The target is a ROK family protein, or possibly one domain of it, from an unclassified Cetobacterium. Its site consists of a β-strand available for pairing, flanked by loops and largely hydrophobic helical surfaces.

Target sequence: ESSVAAEFGHIQIVKNGVQCGCGSKGCYQSYASMTALLRLAEEKIGKKLNGKEIFNEVHKNNIKYKEVVDEWADYFTDGLATLIYIFNPSLIVVGGGVSKQGSFLKEIFQKSLEKKVMKNYLDILEIKMAEMGNDAGMLGASYLLLEKIK

Starting minibinder, 92 residues: EEIEIESQEELIEFIAEIFNLAAETDDEELKELLKELLEKIVELMSEAGYRVAPIQDSDGNFIIAGGAEEPSEELLEEVVEFITELLEEFAQ

Co-folded model of the target and the binder:
Amino acid sequence: ESSVAAEFGHIQIVKNGVQCGCGSKGCYQSYASMTALLRLAEEKIGKKLNGKEIFNEVHKNNIKYKEVVDEWADYFTDGLATLIYIFNPSLIVVGGGVSKQGSFLKEIFQKSLEKKVMKNYLDILEIKMAEMGNDAGMLGASYLLLEKIK
Amino acid sequence: EEIEIESQEELIEFIAEIFNLAAETDDEELKELLKELLEKIVELMSEAGYRVAPIQDSDGNFIIAGGAEEPSEELLEEVVEFITELLEEFAQ
């Protein structure tokens, strides 16, 4: 993926942290990406896992897996808290592979943010997890792009 | 099939759909075109003083944060016109 569209992903949140392909260390996306979740899970659990396997165990209330997801989410919400304080947004949309866990992750993010962000900033904020085709107009645009390129 | 973007929420959701499509396709040429589209939309919004903060990583994850206020109707019309023209070029 090009670094041009991902400037926020390269802000440094961990001093002397994980090496990033951009040339710096401790970049946000190195801790908040799905790849980062998989790496953390392998480190803490001791075996290679994919996202589906990790969240299946979380839904079974496996405490080690829940702790992994909670730690990863804490990094994720560090970035959200930064965006909230910089932009004072009324809407944040989170998407990609991480959004497949929808309302479950949204709840985790919201609870974590309550510990990090002043209430008045959260009072105006809606967090949405992106889904394909949520809006008829936006769904039409997506399918139009797909049809024209095939 | 006319593109209608009349609010910050609709704009952000459209951008999210671009990210999703770019993440799902194996067509490298399409990926580059979608990236170029996104960059130009963000550039136009930035020139008008609006803040869109896309984050994209190798897994296709993204966070889009809008501003505290709705963008002007004029800016939204400008964005829609740009997107429409670009899509028509893709169709050729």

Initially, the binder's second strand paired with target L91, V93 and G95, while its first strand and helices covered the neighboring surfaces. All structures and binding outcomes here were predicted computationally, and none was measured. Each variant was built on and compared with the reference, meaning the best design up to that point.

## Variant 1: E13D and R51M

In the E13D/R51M variant, the predicted interaction with the target was weakened. Binder E13, in the first helix, had formed a salt bridge with target K128, and loop residue R51 had rested against target F87. The shorter aspartate may have reached the lysine less easily, but no reliable bound structure emerged to show this.

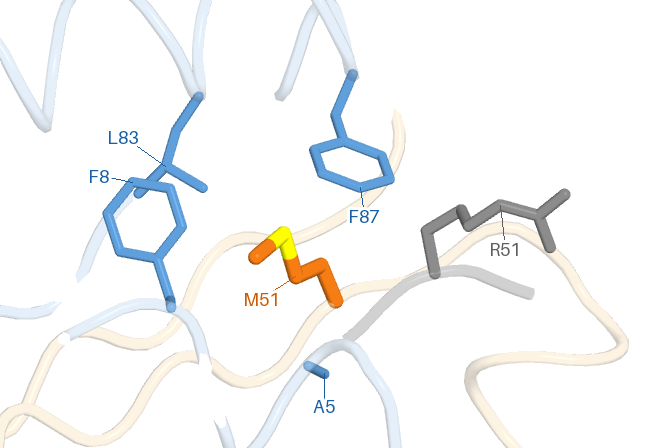
R51M near target A5, F8, L83 and F87, with the old side chain gray, the new one orange and target residues blue. These views use one predicted model apiece and draw its polar contacts as dashes; the text counts only contacts that most of the models share.

## Variant 2: A53L and N61D

For the A53L/N61D variant, modelled binding improved. On the first strand, alanine had touched target F87, whereas leucine reached target A5, F8 and L83, plausibly filling that hydrophobic patch better. On the second strand, N61 had hydrogen-bonded to the target backbone at G97 and V98; D61 did so at M34 and G97. The binder also shifted, and neither substitution could be credited alone. This became the reference.

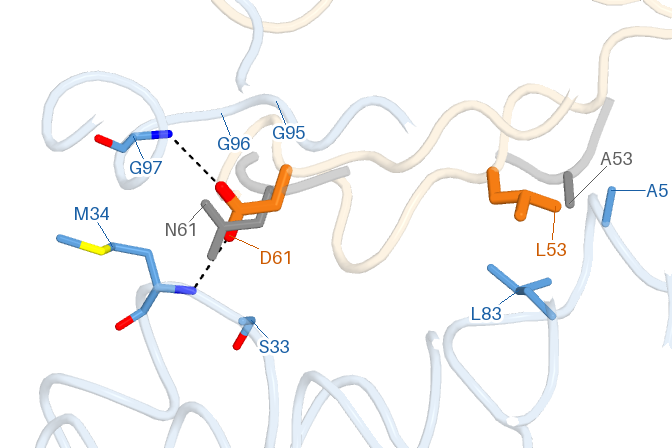
N61D and A53L with target A5, M34, L83 and G97.

## Variant 3: L37F and A68E

In the L37F/A68E variant, predicted recognition of the target was far poorer. Loop residue A68 lost its backbone hydrogen bond to target S90, and glutamate only grazed target N88 and S90. Position 37, in the second helix, made no consistent target contact either way, though phenylalanine might have crowded the binder's own fold.

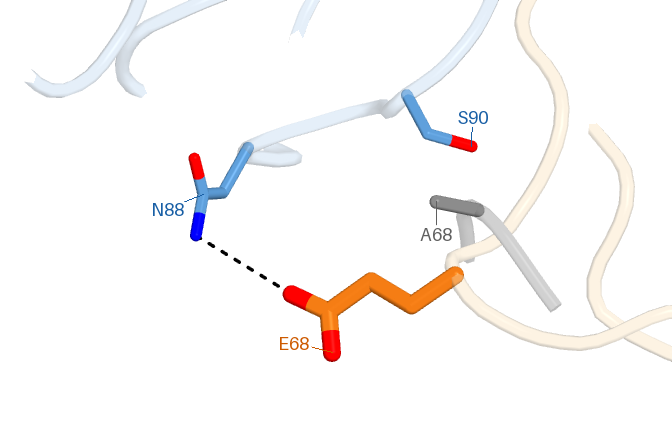
A68E beside target N88 and S90, with the old binder superimposed on the new pose.

## Variant 4: E13W and E17Q

With E13W and E17Q, the computed interaction was essentially preserved. These first-helix glutamates had contacted target M132 and G133, with E13 near the like-charged target E131. In a shifted pose, tryptophan lay against target K128, M129, A130 and M138, and glutamine met M138 but lost E17's hydrogen bond to target G133. Gains and losses may have cancelled, and neither substitution was kept.

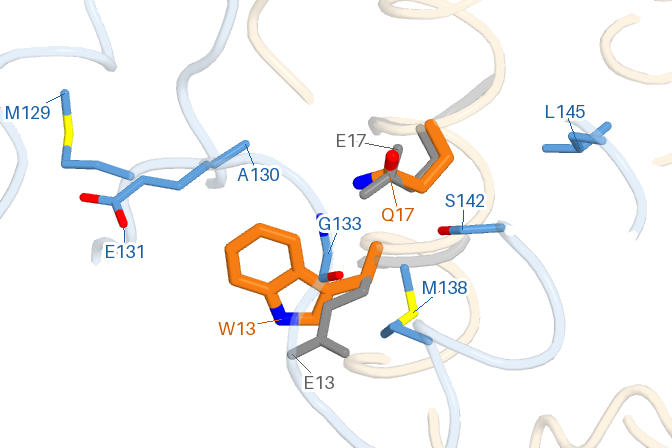
E13W and E17Q near target M129, A130, E131, G133 and M138, with the old binder superimposed on the new pose.

## Variant 5: I18L and A68P

For the I18L/A68P variant, predicted binding persisted about unchanged. In the first helix, I18 had only brushed target L146, and leucine found no regular partner. Proline traded the loop's hydrogen bond with target S90 for packing against it. The reference stayed in place.

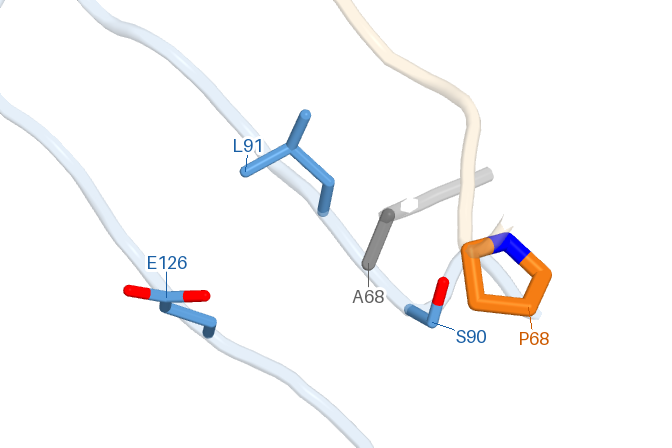
A68P with target S90, L91 and E126.

## Variant 6: E10F and I55A

In the E10F/I55A variant, modelled recognition was much poorer, with no dependable placement of the binder. First-strand I55 had contacted target Y28, Q29, S33 and F76, a surface alanine was probably too small to cover. First-helix E10 had touched target M138 near D135; any relief of charge repulsion there did not rescue the pair.

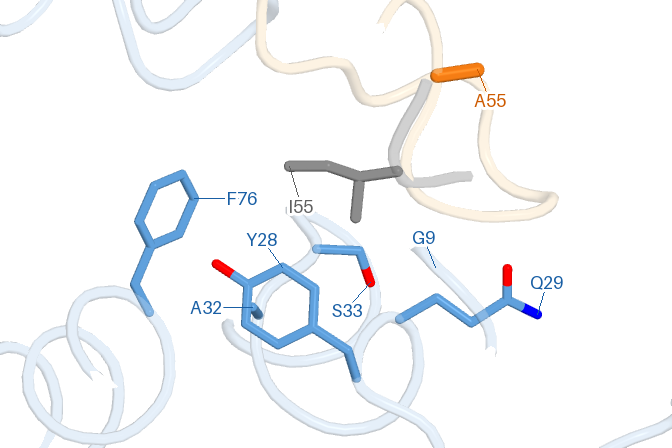
I55A among target Y28, Q29, S33 and F76, with the variant superimposed on the earlier pose.

## Variant 7: L30I and G66V

With L30I and G66V, the predicted interaction was greatly weakened. On the second strand, valine retained glycine's backbone hydrogen bonds to target S90 and L91 and added packing against L91. The binder shifted, and second-helix position 30 moved from target K150 to I149. A branched side chain may have fitted poorly at 66, although the contacts alone did not explain the loss.

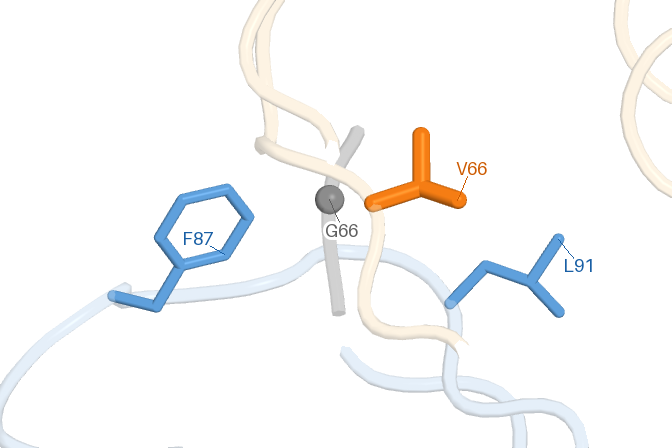
G66V beside target F87 and L91.

## Variant 8: D59E and I63R

For the D59E/I63R variant, computed binding deteriorated sharply, leaving no trustworthy complex. Second-strand I63 had nestled among target F76, L80 and L83, where burying arginine's charge would likely be costly. Loop residue D59 had hydrogen-bonded to target S33, M34 and T35, an arrangement the longer glutamate might have disrupted.

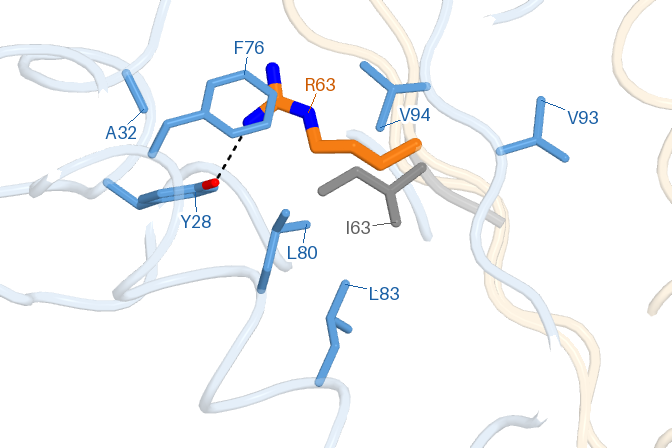
I63R among target Y28, F76, L80 and L83.

## Variant 9: A68V and I83L

In the A68V/I83L variant, predicted recognition was poorer. Valine retained the loop's backbone hydrogen bond to target S90, while third-helix position 83 lost only a marginal contact with target L145. These small changes offered no clear explanation.

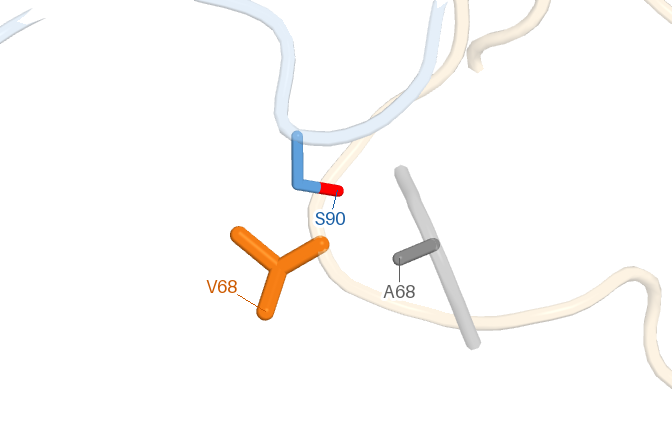
A68V beside target S90, with the old binder superimposed on the new pose.

## Variant 10: F62P and A68P

With F62P and A68P, the modelled interaction was severely weakened, and the binder's position became uncertain. Second-strand F62 had packed against target G95 and paired with its backbone. Proline lacks an amide hydrogen and suits strands poorly. Since A68P had been tolerated in the loop earlier, F62P was the likelier cause.

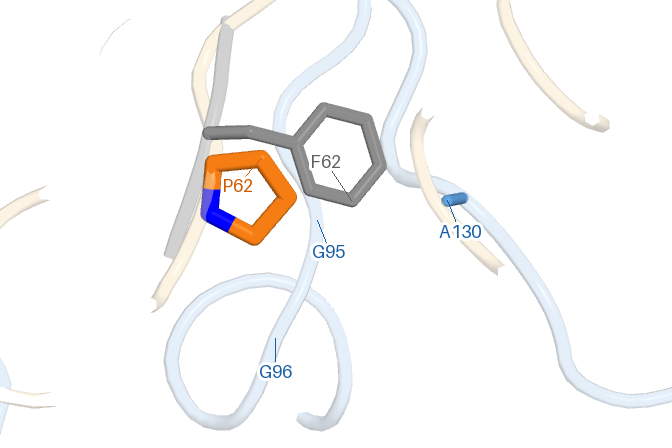
F62P with target G95, G96 and A130.

## Variant 11: D61S and G66I

For the D61S/G66I variant, predicted binding fell steeply, and no convincing pose was found. These residues had secured opposite ends of the second strand, D61 to target M34 and G97, and G66 to target S90 and L91. Serine may have lacked aspartate's reach, while isoleucine repeated the branching tried with G66V.

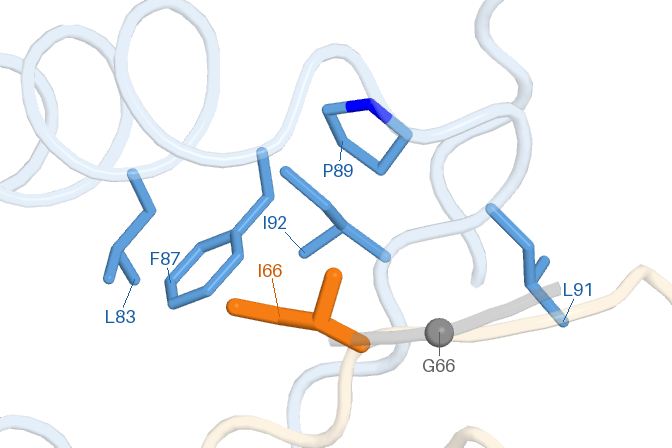
G66I near target F87, P89 and L91.

## Variant 12: L38V and G66A

In the L38V/G66A variant, computed recognition was better. Alanine preserved the strand pairing with target S90 and L91, while second-helix position 38 made no persistent target contact before or after. The pose shifted, bringing binder I12, L53 and I55 against target L91, F87 and F8, respectively. A methyl group perhaps fitted where branched side chains had not, though L38V may also have contributed. Both were carried into the new reference.

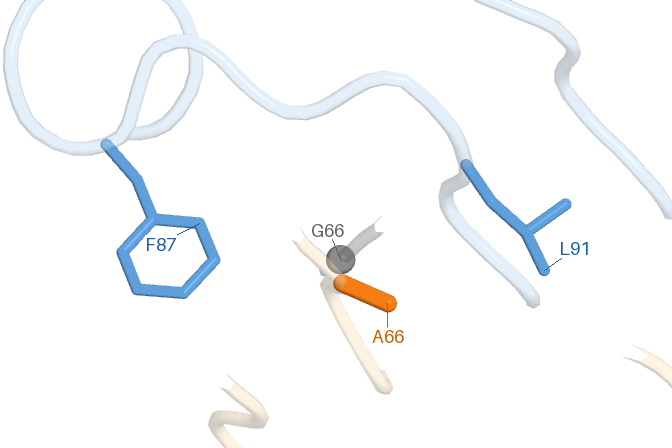
G66A beside target F87 and L91.

## Variant 13: K40E and A65V

With K40E and A65V, the predicted interaction was greatly weakened. Second-strand A65 had touched target F87, and valine reached target L83 and P89 as well, possibly crowding the interface. Position 40 had no stable target contact in either form, but reversing its charge could have affected the binder's second helix.

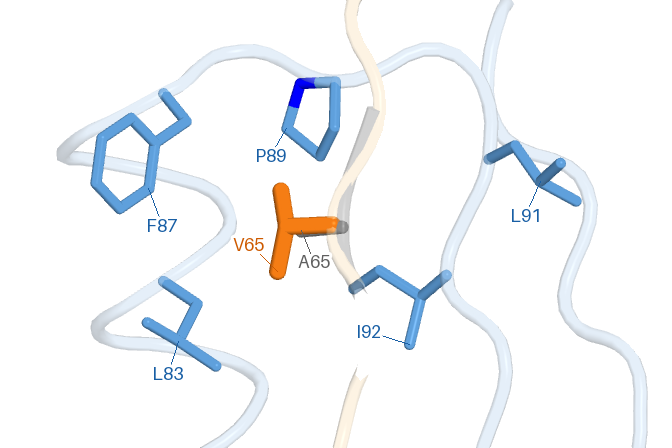
A65V among target L83, F87 and P89.

## Variant 14: L21I and A68P

For the L21I/A68P variant, modelled binding improved. In the first helix, isoleucine kept leucine's contact with target L146 and added S142. In the loop, A68 had only skimmed target S90, whereas the P68 backbone hydrogen-bonded to it, as binder G67 ceased to. Binder Q8 also engaged target S90 and L91. Because the I18L/A68P pair had been neutral, the gain may have reflected L21I or proline's new surroundings. This became the reference.

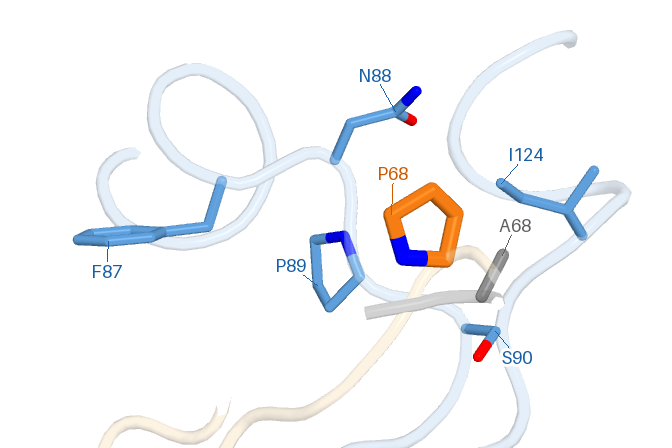
A68P with target N88, P89 and S90.

## Variant 15: E39D and I64F

In the E39D/I64F variant, predicted recognition was far poorer. Second-helix position 39 still scarcely reached target S3, and second-strand position 64 still paired with target V93. Elsewhere, binder Q8 and I55 lost packing against target L91 and A5, while other contacts formed. The aromatic ring might have disturbed packing, but the contacts left the cause unclear.

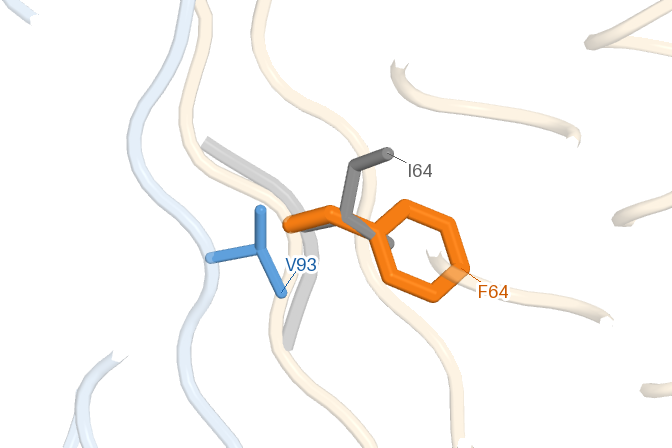
I64F beside target V93.

## The final design

Variant 14 was the best overall, carrying L21I, L38V, A53L, N61D, G66A and A68P. It was predicted to bind far better than the starting design, with a confidently modelled interface.

Final sequence: EEIEIESQEELIEFIAEIFNIAAETDDEELKELLKELVEKIVELMSEAGYRVLPIQDSDGDFIIAAGPEEPSEELLEEVVEFITELLEEFAQ

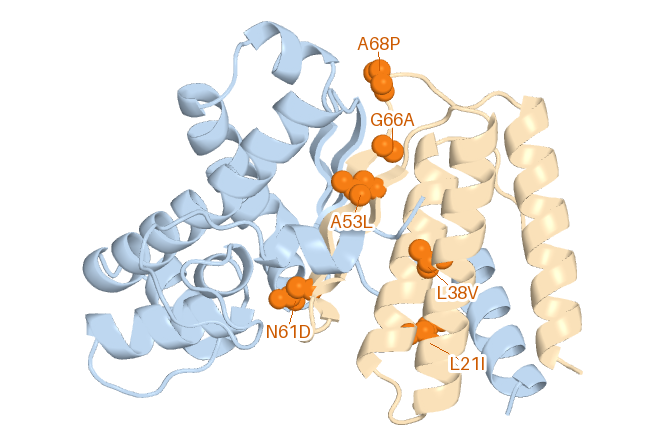
The final complex, with the target pale blue, the binder pale orange and side chains that differ from the start as orange spheres.

## What the predictions favored

The predictions favored a binder strand whose positions 62, 64 and 66 paired with the target backbone at G95, V93, L91 and S90. Aliphatic side chains covered the adjacent hydrophobic surface: binder L53 on target F87, I55 on target A5, F8 and L83, and I63 on target F76 and L80. Aspartates at binder 59 and 61 supplied hydrogen bonds around target M34, T35 and G97. Alanine suited binder 65 and 66, and proline was accommodated at 68. From the helices, binder E9 and E13 formed salt bridges with target K128, while hydrophobic I21, L30, L87 and F90 covered the target helix around L145, L146 and I149.

Because substitutions came in pairs, the warnings remain inferences. The predictions argued against shrinking binder position 55, placing proline at 62 or charge at 63, enlarging 64, and introducing branched side chains at 65 or 66. Along this strand, they appeared to favor a close fit over extra bulk.